# Designing a minibinder against an EthD domain

A phenylalanine on one of the target's helices is the landmark of this site, with a beta strand on one side and a stretch rich in charged residues on the other. The target is an EthD domain-containing protein from an unclassified Rhodococcus, and the binder is a 63-residue helical miniprotein.

Target sequence: MVKLIILIKRRPDITHAEFRDRYERHASLALNYLKDVLIDYRRSYPVKEHPYMSAETGIEPSQFEYDVVTEMRLRSKEDLNVLFSILAEPKVKEVIRADGETFQDPTSIRILVCEEERSKLSDDTVTF

Starting binder: SLSDEILSEMLTFWYGDLYYNPTPENIDAFVAKARKLIAKTDDKDLASVLANQIKILEEEKRR

Co-folded model of the target and the binder:
Amino acid sequence: MVKLIILIKRRPDITHAEFRDRYERHASLALNYLKDVLIDYRRSYPVKEHPYMSAETGIEPSQFEYDVVTEMRLRSKEDLNVLFSILAEPKVKEVIRADGETFQDPTSIRILVCEEERSKLSDDTVTF
Amino acid sequence: SLSDEILSEMLTFWYGDLYYNPTPENIDAFVAKARKLIAKTDDKDLASVLANQIKILEEEKRR
């Protein structure tokens, strides 16, 4: 199992809502190419625009600098090679790069290769 | 692990800097760093990922 955490900032000329809308569409586009490689694909958007977090109220905005935390799960580092080979195909790269440029700051992007620990929380054999 | 930290740095460089700005200079910088890491590591998975990235980038440079 390989977990990737991908941290991205929005372009400064779009809102957080516009960023989320564009990235959700981008994720659907990316899955056209990546669905057989990824076993999980998630985006978590930190809250940035809250009515109680303004200069008027004295409550500071979030200091977390990224606008999304993306998670990808793959079976192995061998599938990591497959992932990046697909992304590097000229037709795929042109589509993905052109779309990504509309909403993300490419200089902000950070990728973390992680070891993931998961807790067992439910009994999926429960019947009534 | 140390190998996962190295891979994180190299994937950040690849995706952040190269995917969106694939200049010959950026490609050469990545390849040089990747080759040094391959020569030093005994981690087969790290070496395999970096070698695949080098192959991809050198093919792109020839286009």

All structures and binding outcomes here are predictions, with no affinity measurements behind them.

Binder helix 1 runs from the target's strand (R110 to V113) past that phenylalanine, F84, to R97. Helix 3 follows the target from K77 to K93. Each candidate adds mutations to the baseline, the best design so far. Residues numbered above 63 always belong to the target.

## Candidate 1

This variant carries D to N at position 4, Y to I at 20 and R to F at 63, and is predicted to be the weaker binder. Y20, on helix 1, lies against target R97, E101 and P106 and hydrogen-bonds to Q104, whereas the shorter isoleucine only grazes T107. N4 reduces a salt bridge with K77 to a hydrogen bond, and the terminal F63 leaves P90. Any of these losses could contribute.

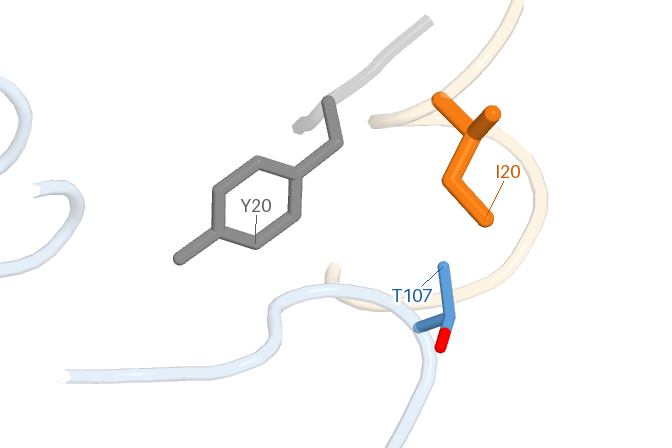
Y to I at position 20 near target T107, with the old binder overlaid on the new pose (old side chain gray, new orange, target blue). In every panel, a dashed line is a polar contact in that particular model; the text counts only contacts that most of the models share.

## Candidate 2

Following Y to H at position 15, V to I at 49 and N to D at 52, predicted binding is far worse than the baseline's. On helix 1, the smaller, more polar H15 keeps target I111 but loses I109. On helix 3, I49 gains contact with K77 and N81, while D52 keeps N81 but drops the hydrogen bond to S85. Binder S48 also loses its bond to N81.

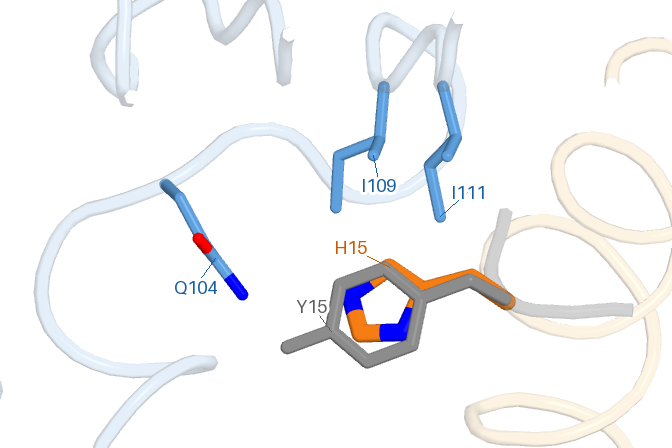
Y to H at position 15, with target Q104, I109 and I111.

## Candidate 3

Given L to Q at position 11 and R to N at 63, the variant is expected to fall far short of the baseline. L11 spans target F84 and I111, but glutamine reaches only F84. A polar amide between two greasy side chains is a plausible cause, although N63 also loses P90.

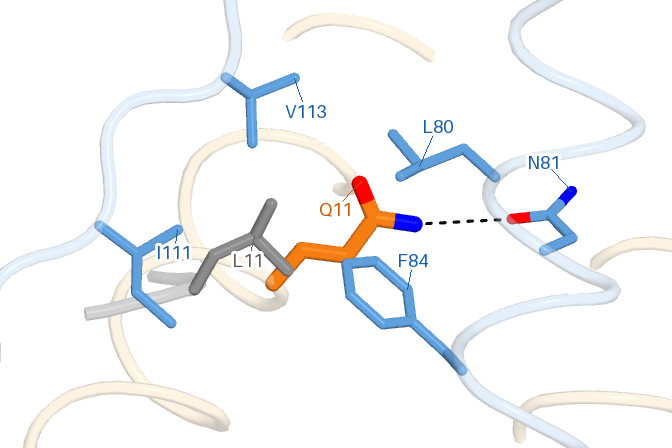
L to Q at position 11, with target F84, I111 and V113.

## Candidate 4

Here the model has T to L at position 12 and V to I at 49, and they appear to impair binding severely. T12 rests on target R110 and hydrogen-bonds to the I111 backbone, a bond that leucine's side chain cannot make. That may be the problem, but the variant cannot be placed reliably, so its contacts are unknown.

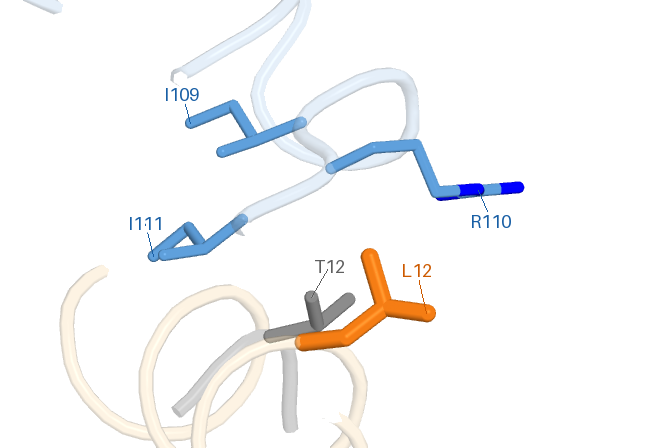
T to L at position 12, with target I109, R110 and I111.

## Candidate 5

The variant with Y to E at position 20 and E to D at 60 comes out as the weaker binder in the prediction. E20 still touches target R97 and P106, but loses the Q104 hydrogen bond and brings a negative charge near E101. D60, on helix 3, keeps the salt bridge to K93, so position 20 is the likelier cause.

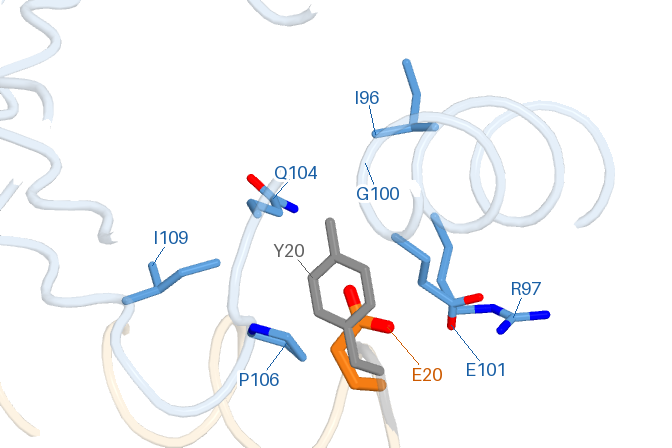
Y to E at position 20, with target R97, E101, Q104 and P106.

## Candidate 6

After L to E at position 37, D to E at 45 and V to I at 49, the target is predicted to be bound better. Position 37, on helix 2, makes no lasting target contact either way. E45 lies against K77 as aspartate did, the larger I49 settles on K77 where valine hardly reached, and binder W14 picks up L87.

Closer packing along the lysine's hydrocarbon stem may help, though no mutation is isolated, and I49 is also in two much weaker candidates. All three carry forward into the new baseline.

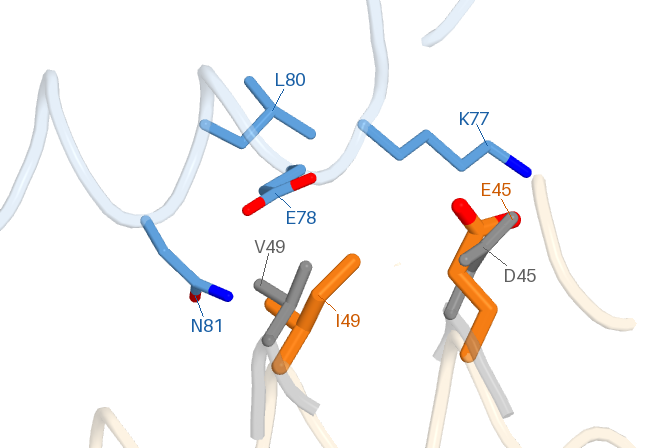
V to I at position 49 and D to E at 45, with target K77, E78, L80 and N81.

## Candidate 7

With Y to W at position 19, N to E at 52 and E to K at 60, expect binding far below the baseline's. W19, on helix 1, still covers target L87, K93, I96 and R97, but lacks tyrosine's hydroxyl and loses the hydrogen bond to the L87 backbone. E52 stays on N81. K60 swaps the K93 salt bridge for one with E89, which does not rescue the combination.

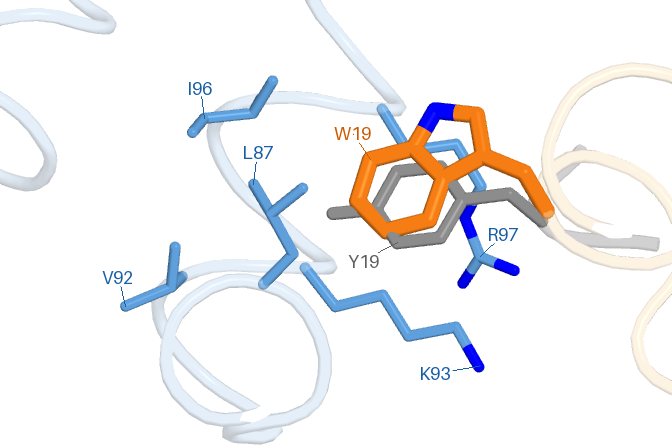
Y to W at position 19, with target L87, K93, I96 and R97.

## Candidate 8

Modeling L to A at position 11, E to K at 45 and I to T at 49 suggests impaired binding. Alanine keeps target I111 but is too short for F84. Both K45 and T49 come off K77, merely brushing E78 and N81 respectively. Thinner packing on both binder helices probably accounts for the decline.

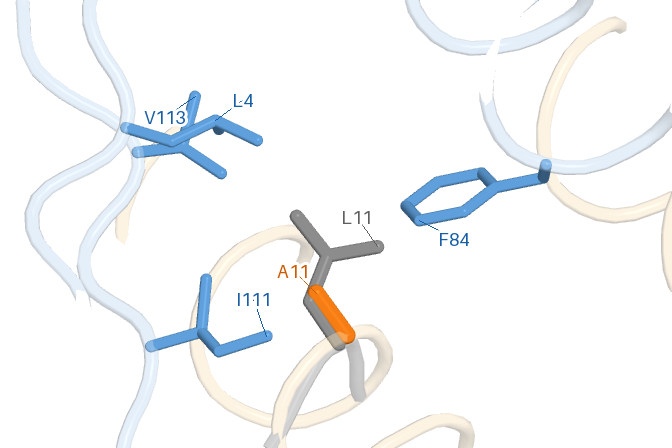
L to A at position 11, with target L4, F84, I111 and V113.

## Candidate 9

Built with D to I at position 17 and N to H at 52, this variant is predicted to be the stronger binder. In the baseline, N52 only rests on target N81, while H52 adds hydrogen bonds to the N81 backbone and S85. Position 17, on helix 1, has no stable target contact before or after, but its neighbor L18 now meets A88 and K93.

Binder I56 also gains F84, while a few contacts elsewhere disappear. Either mutation could be responsible, and both enter the baseline.

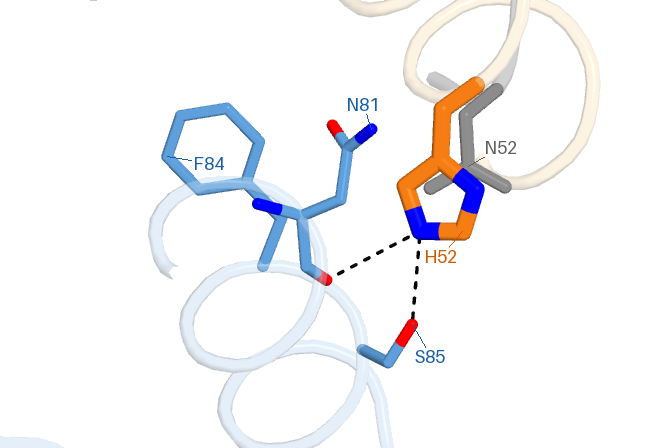
N to H at position 52, with target N81, F84 and S85.

## Candidate 10

Following W to F at position 14 and H to N at 52, predicted binding is about as good as the baseline's. F14, on helix 1, meets target F84 as tryptophan does, so a smaller ring seems sufficient. N52 keeps the S85 hydrogen bond but not the one to the N81 backbone. The tie cautions against crediting histidine alone for the previous gain. The baseline stays.

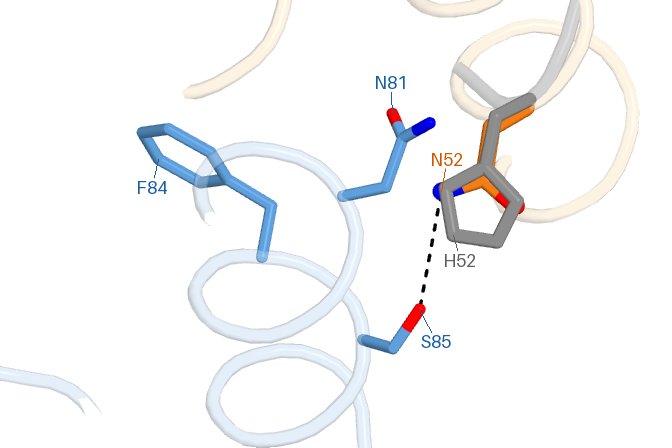
H to N at position 52, with target N81, F84 and S85.

## Candidate 11

Given D to Y at position 4, W to D at 14 and H to Y at 52, the variant should fall far short of the baseline in predicted binding. Y4 spreads over target K77, V113, C114 and E115 but gives up its salt bridge. Y52 still bonds to S85, though not to the N81 backbone. D14 hardly reaches F84, and replacing a ring with a charge beside that hydrophobic residue is likely costly.

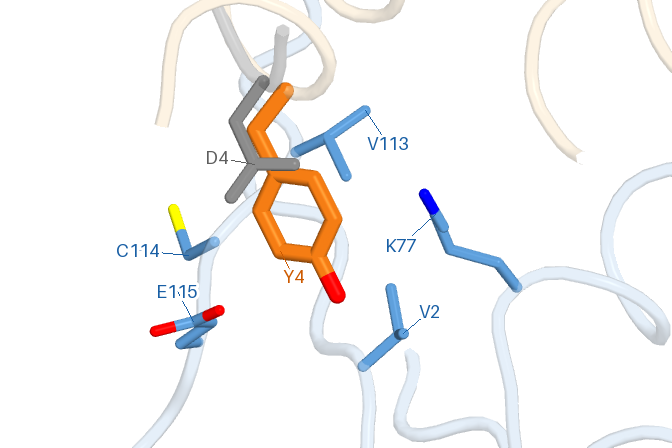
D to Y at position 4, with target K77, V113, C114 and E115.

## Candidate 12

This model combines L to Y at position 7, L to K at 18 and R to K at 63, and binding appears heavily impaired. Y7, on helix 1, keeps target V113 and adds K77, while K63 nearly leaves P90. K18 keeps A88 and makes a backbone hydrogen bond to K93, but puts a positive charge where leucine lay against that lysine. Repulsion may contribute, and binder Y19 and Y20 also lose their hold on I96 and Q104 respectively.

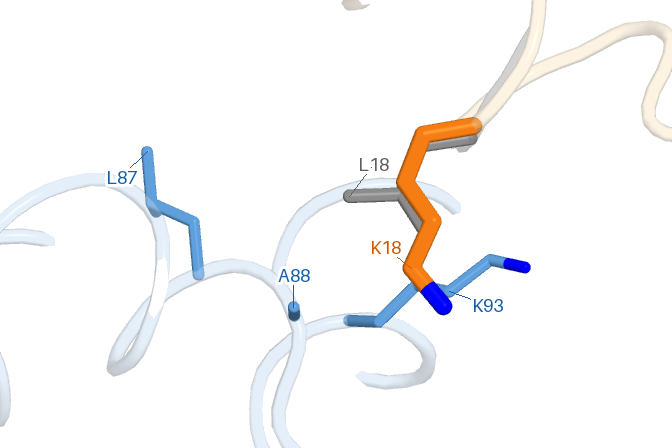
L to K at position 18, with target L87, A88 and K93.

## Candidate 13

The variant with I to V at position 49 and E to Y at 60 is computed to be the weaker binder. V49 touches target F84 instead of K77, and neutral Y60 only skims K93, where glutamate forms a salt bridge. Loosening the hold on both lysines is a reasonable explanation, but the effects cannot be separated.

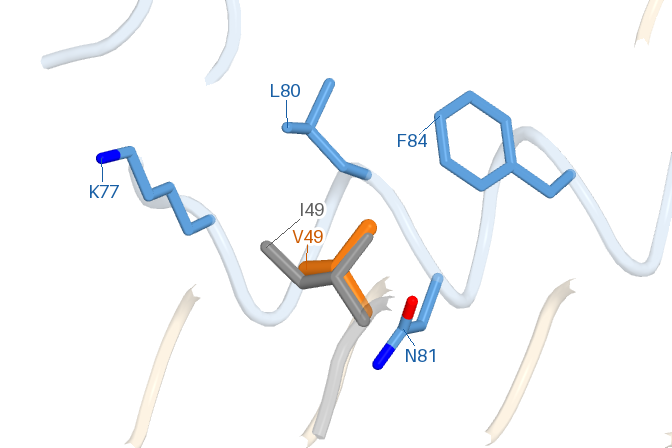
I to V at position 49, with target K77, L80, N81 and F84.

## Candidate 14

After L to Y at position 7 and Q to A at 53, the target is expected to be bound less well. Y7 again reaches target K77 as well as V113, and this time binder D4 loses its K77 salt bridge. On helix 3, A53 is too small to keep glutamine's contact with F84. The added ring contact seems not to repay these losses.

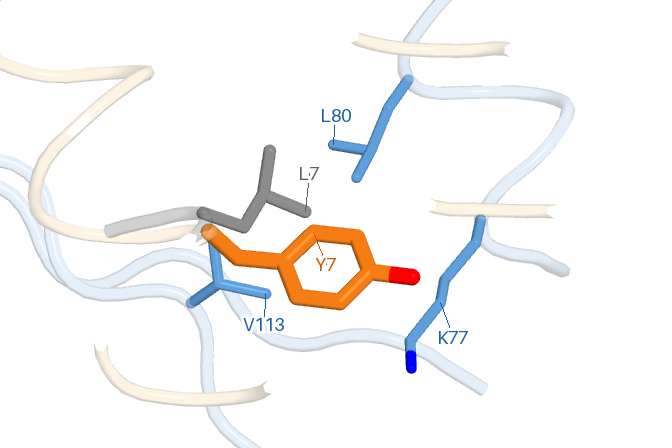
L to Y at position 7, with target K77, L80 and V113.

## Candidate 15

With L to F at position 11 and T to S at 12, the variant is expected to roughly equal the baseline. F11 keeps target F84 and I111 and extends to the target's L4 and L83. S12 loses R110 but retains the hydrogen bond to the I111 backbone, which suggests the hydroxyl is the useful feature. A gain and a loss might also be cancelling. Neither mutation is kept.

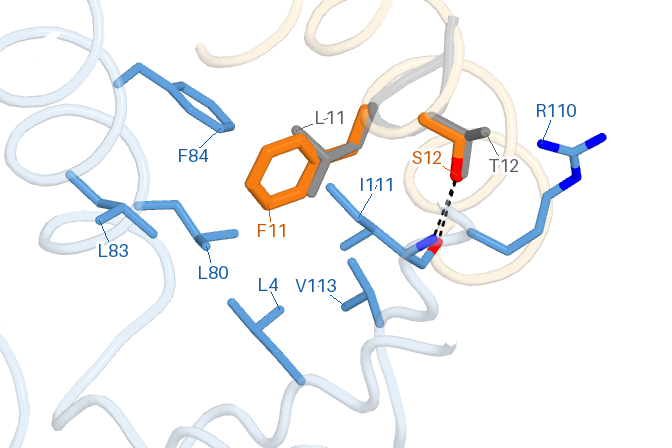
L to F at position 11 and T to S at 12, with target L4, L83, F84, R110 and I111.

## Candidate 16

Modeled together, L to Y at position 18, Y to W at 19 and E to M at 45 appear to weaken binding greatly. Y18 keeps target A88 and K93, and M45 keeps K77 and adds E78. W19 again loses the hydrogen bond to the L87 backbone, and binder Y20 slips off R97. Both candidates with W19 fare badly, which points to the tyrosine hydroxyl without isolating it.

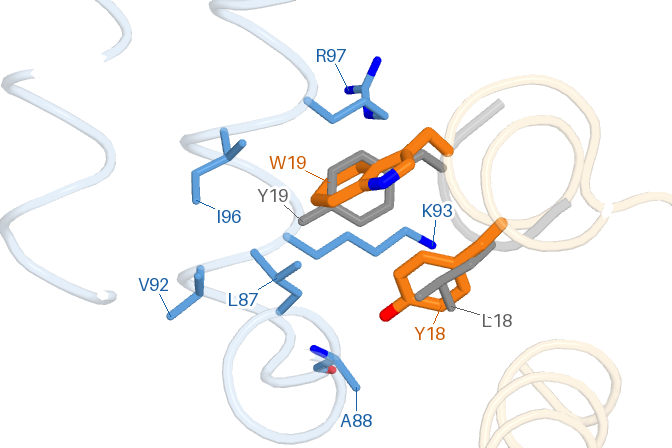
Y to W at position 19 and L to Y at 18, with target L87, A88, K93, I96 and R97.

## Candidate 17

The variant carrying L to V at position 7 and E to M at 60 is predicted to be much the weaker binder. V7 still touches target V113, and M60 lies against K93 without a salt bridge. The contacts do not fully explain so large a drop, although the lost charge pair and valine's poorer helix propensity may both matter.

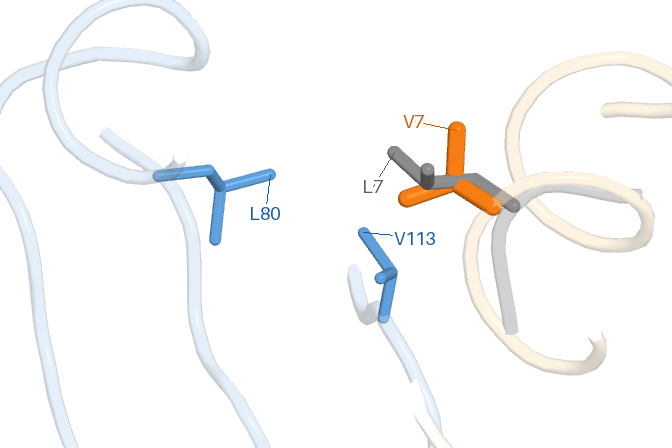
L to V at position 7, with target L80 and V113.

## Candidate 18

Following L to W at position 7, S to A at 8 and Y to P at 19, predicted binding is far worse. No trustworthy pose emerges, so the reasons rest on chemistry. Tryptophan may crowd target V113, and alanine lacks the hydroxyl that S8 offers the V113 backbone. Proline removes the ring lying across L87, K93, I96 and R97, and may distort helix 1.

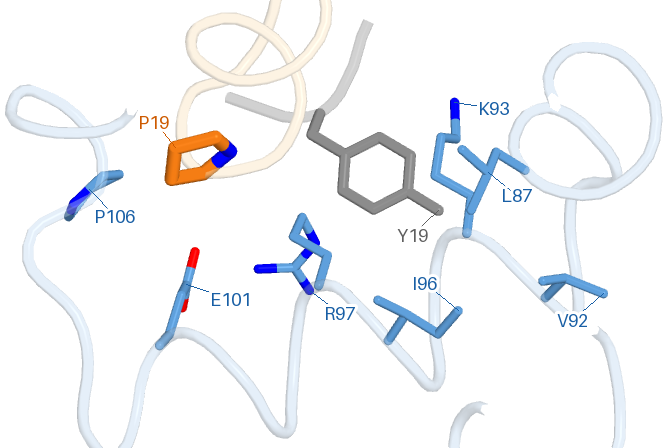
Y to P at position 19, overlaid on the earlier design's pose, with target L87, K93, I96 and R97.

## What this target wants from a binder

The best design is candidate 9, predicted to bind far better than the start. It carries D to I at position 17, L to E at 37, D to E at 45, V to I at 49 and N to H at 52.

Final binder: SLSDEILSEMLTFWYGILYYNPTPENIDAFVAKARKEIAKTDDKELASILAHQIKILEEEKRR

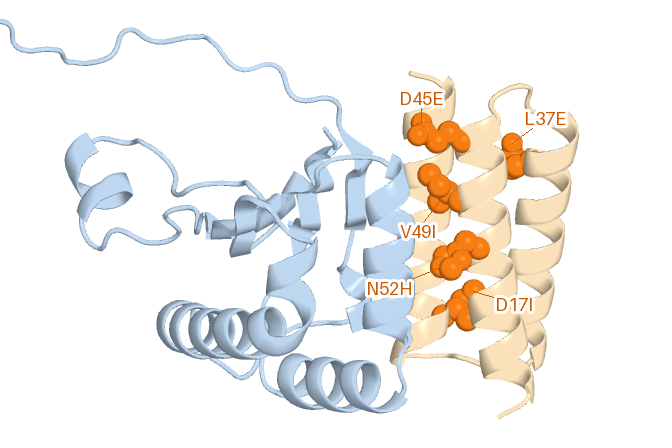
The final complex, with the target pale blue, the binder pale orange and side chains that differ from the start as orange spheres.

Every candidate changes several residues, so these preferences are inferences. Around target F84 and I111, the predictions favor hydrophobic cover: leucine or phenylalanine at binder position 11, an aromatic ring at 14 and tyrosine at 15, with Q53 and I56 alongside. Along the strand they favor leucine at 7 and small hydroxyl side chains at 8 and 12 that can bond to the target's backbone.

Toward K93 and R97, they favor leucine at 18 and tyrosines at 19 and 20, which combine packing with hydrogen bonds. Acidic residues at 4 and 60 pair with K77 and K93, while E45 and I49 lie against K77. Histidine or asparagine at 52 suits N81 and S85.

The predictions argue against polar or undersized side chains beside F84, lost hydroxyls at 12, 19 or 20, and like charges near K93 or E101. Extra bulk does not by itself improve predicted binding, especially when it comes at the cost of a hydrogen bond or salt bridge.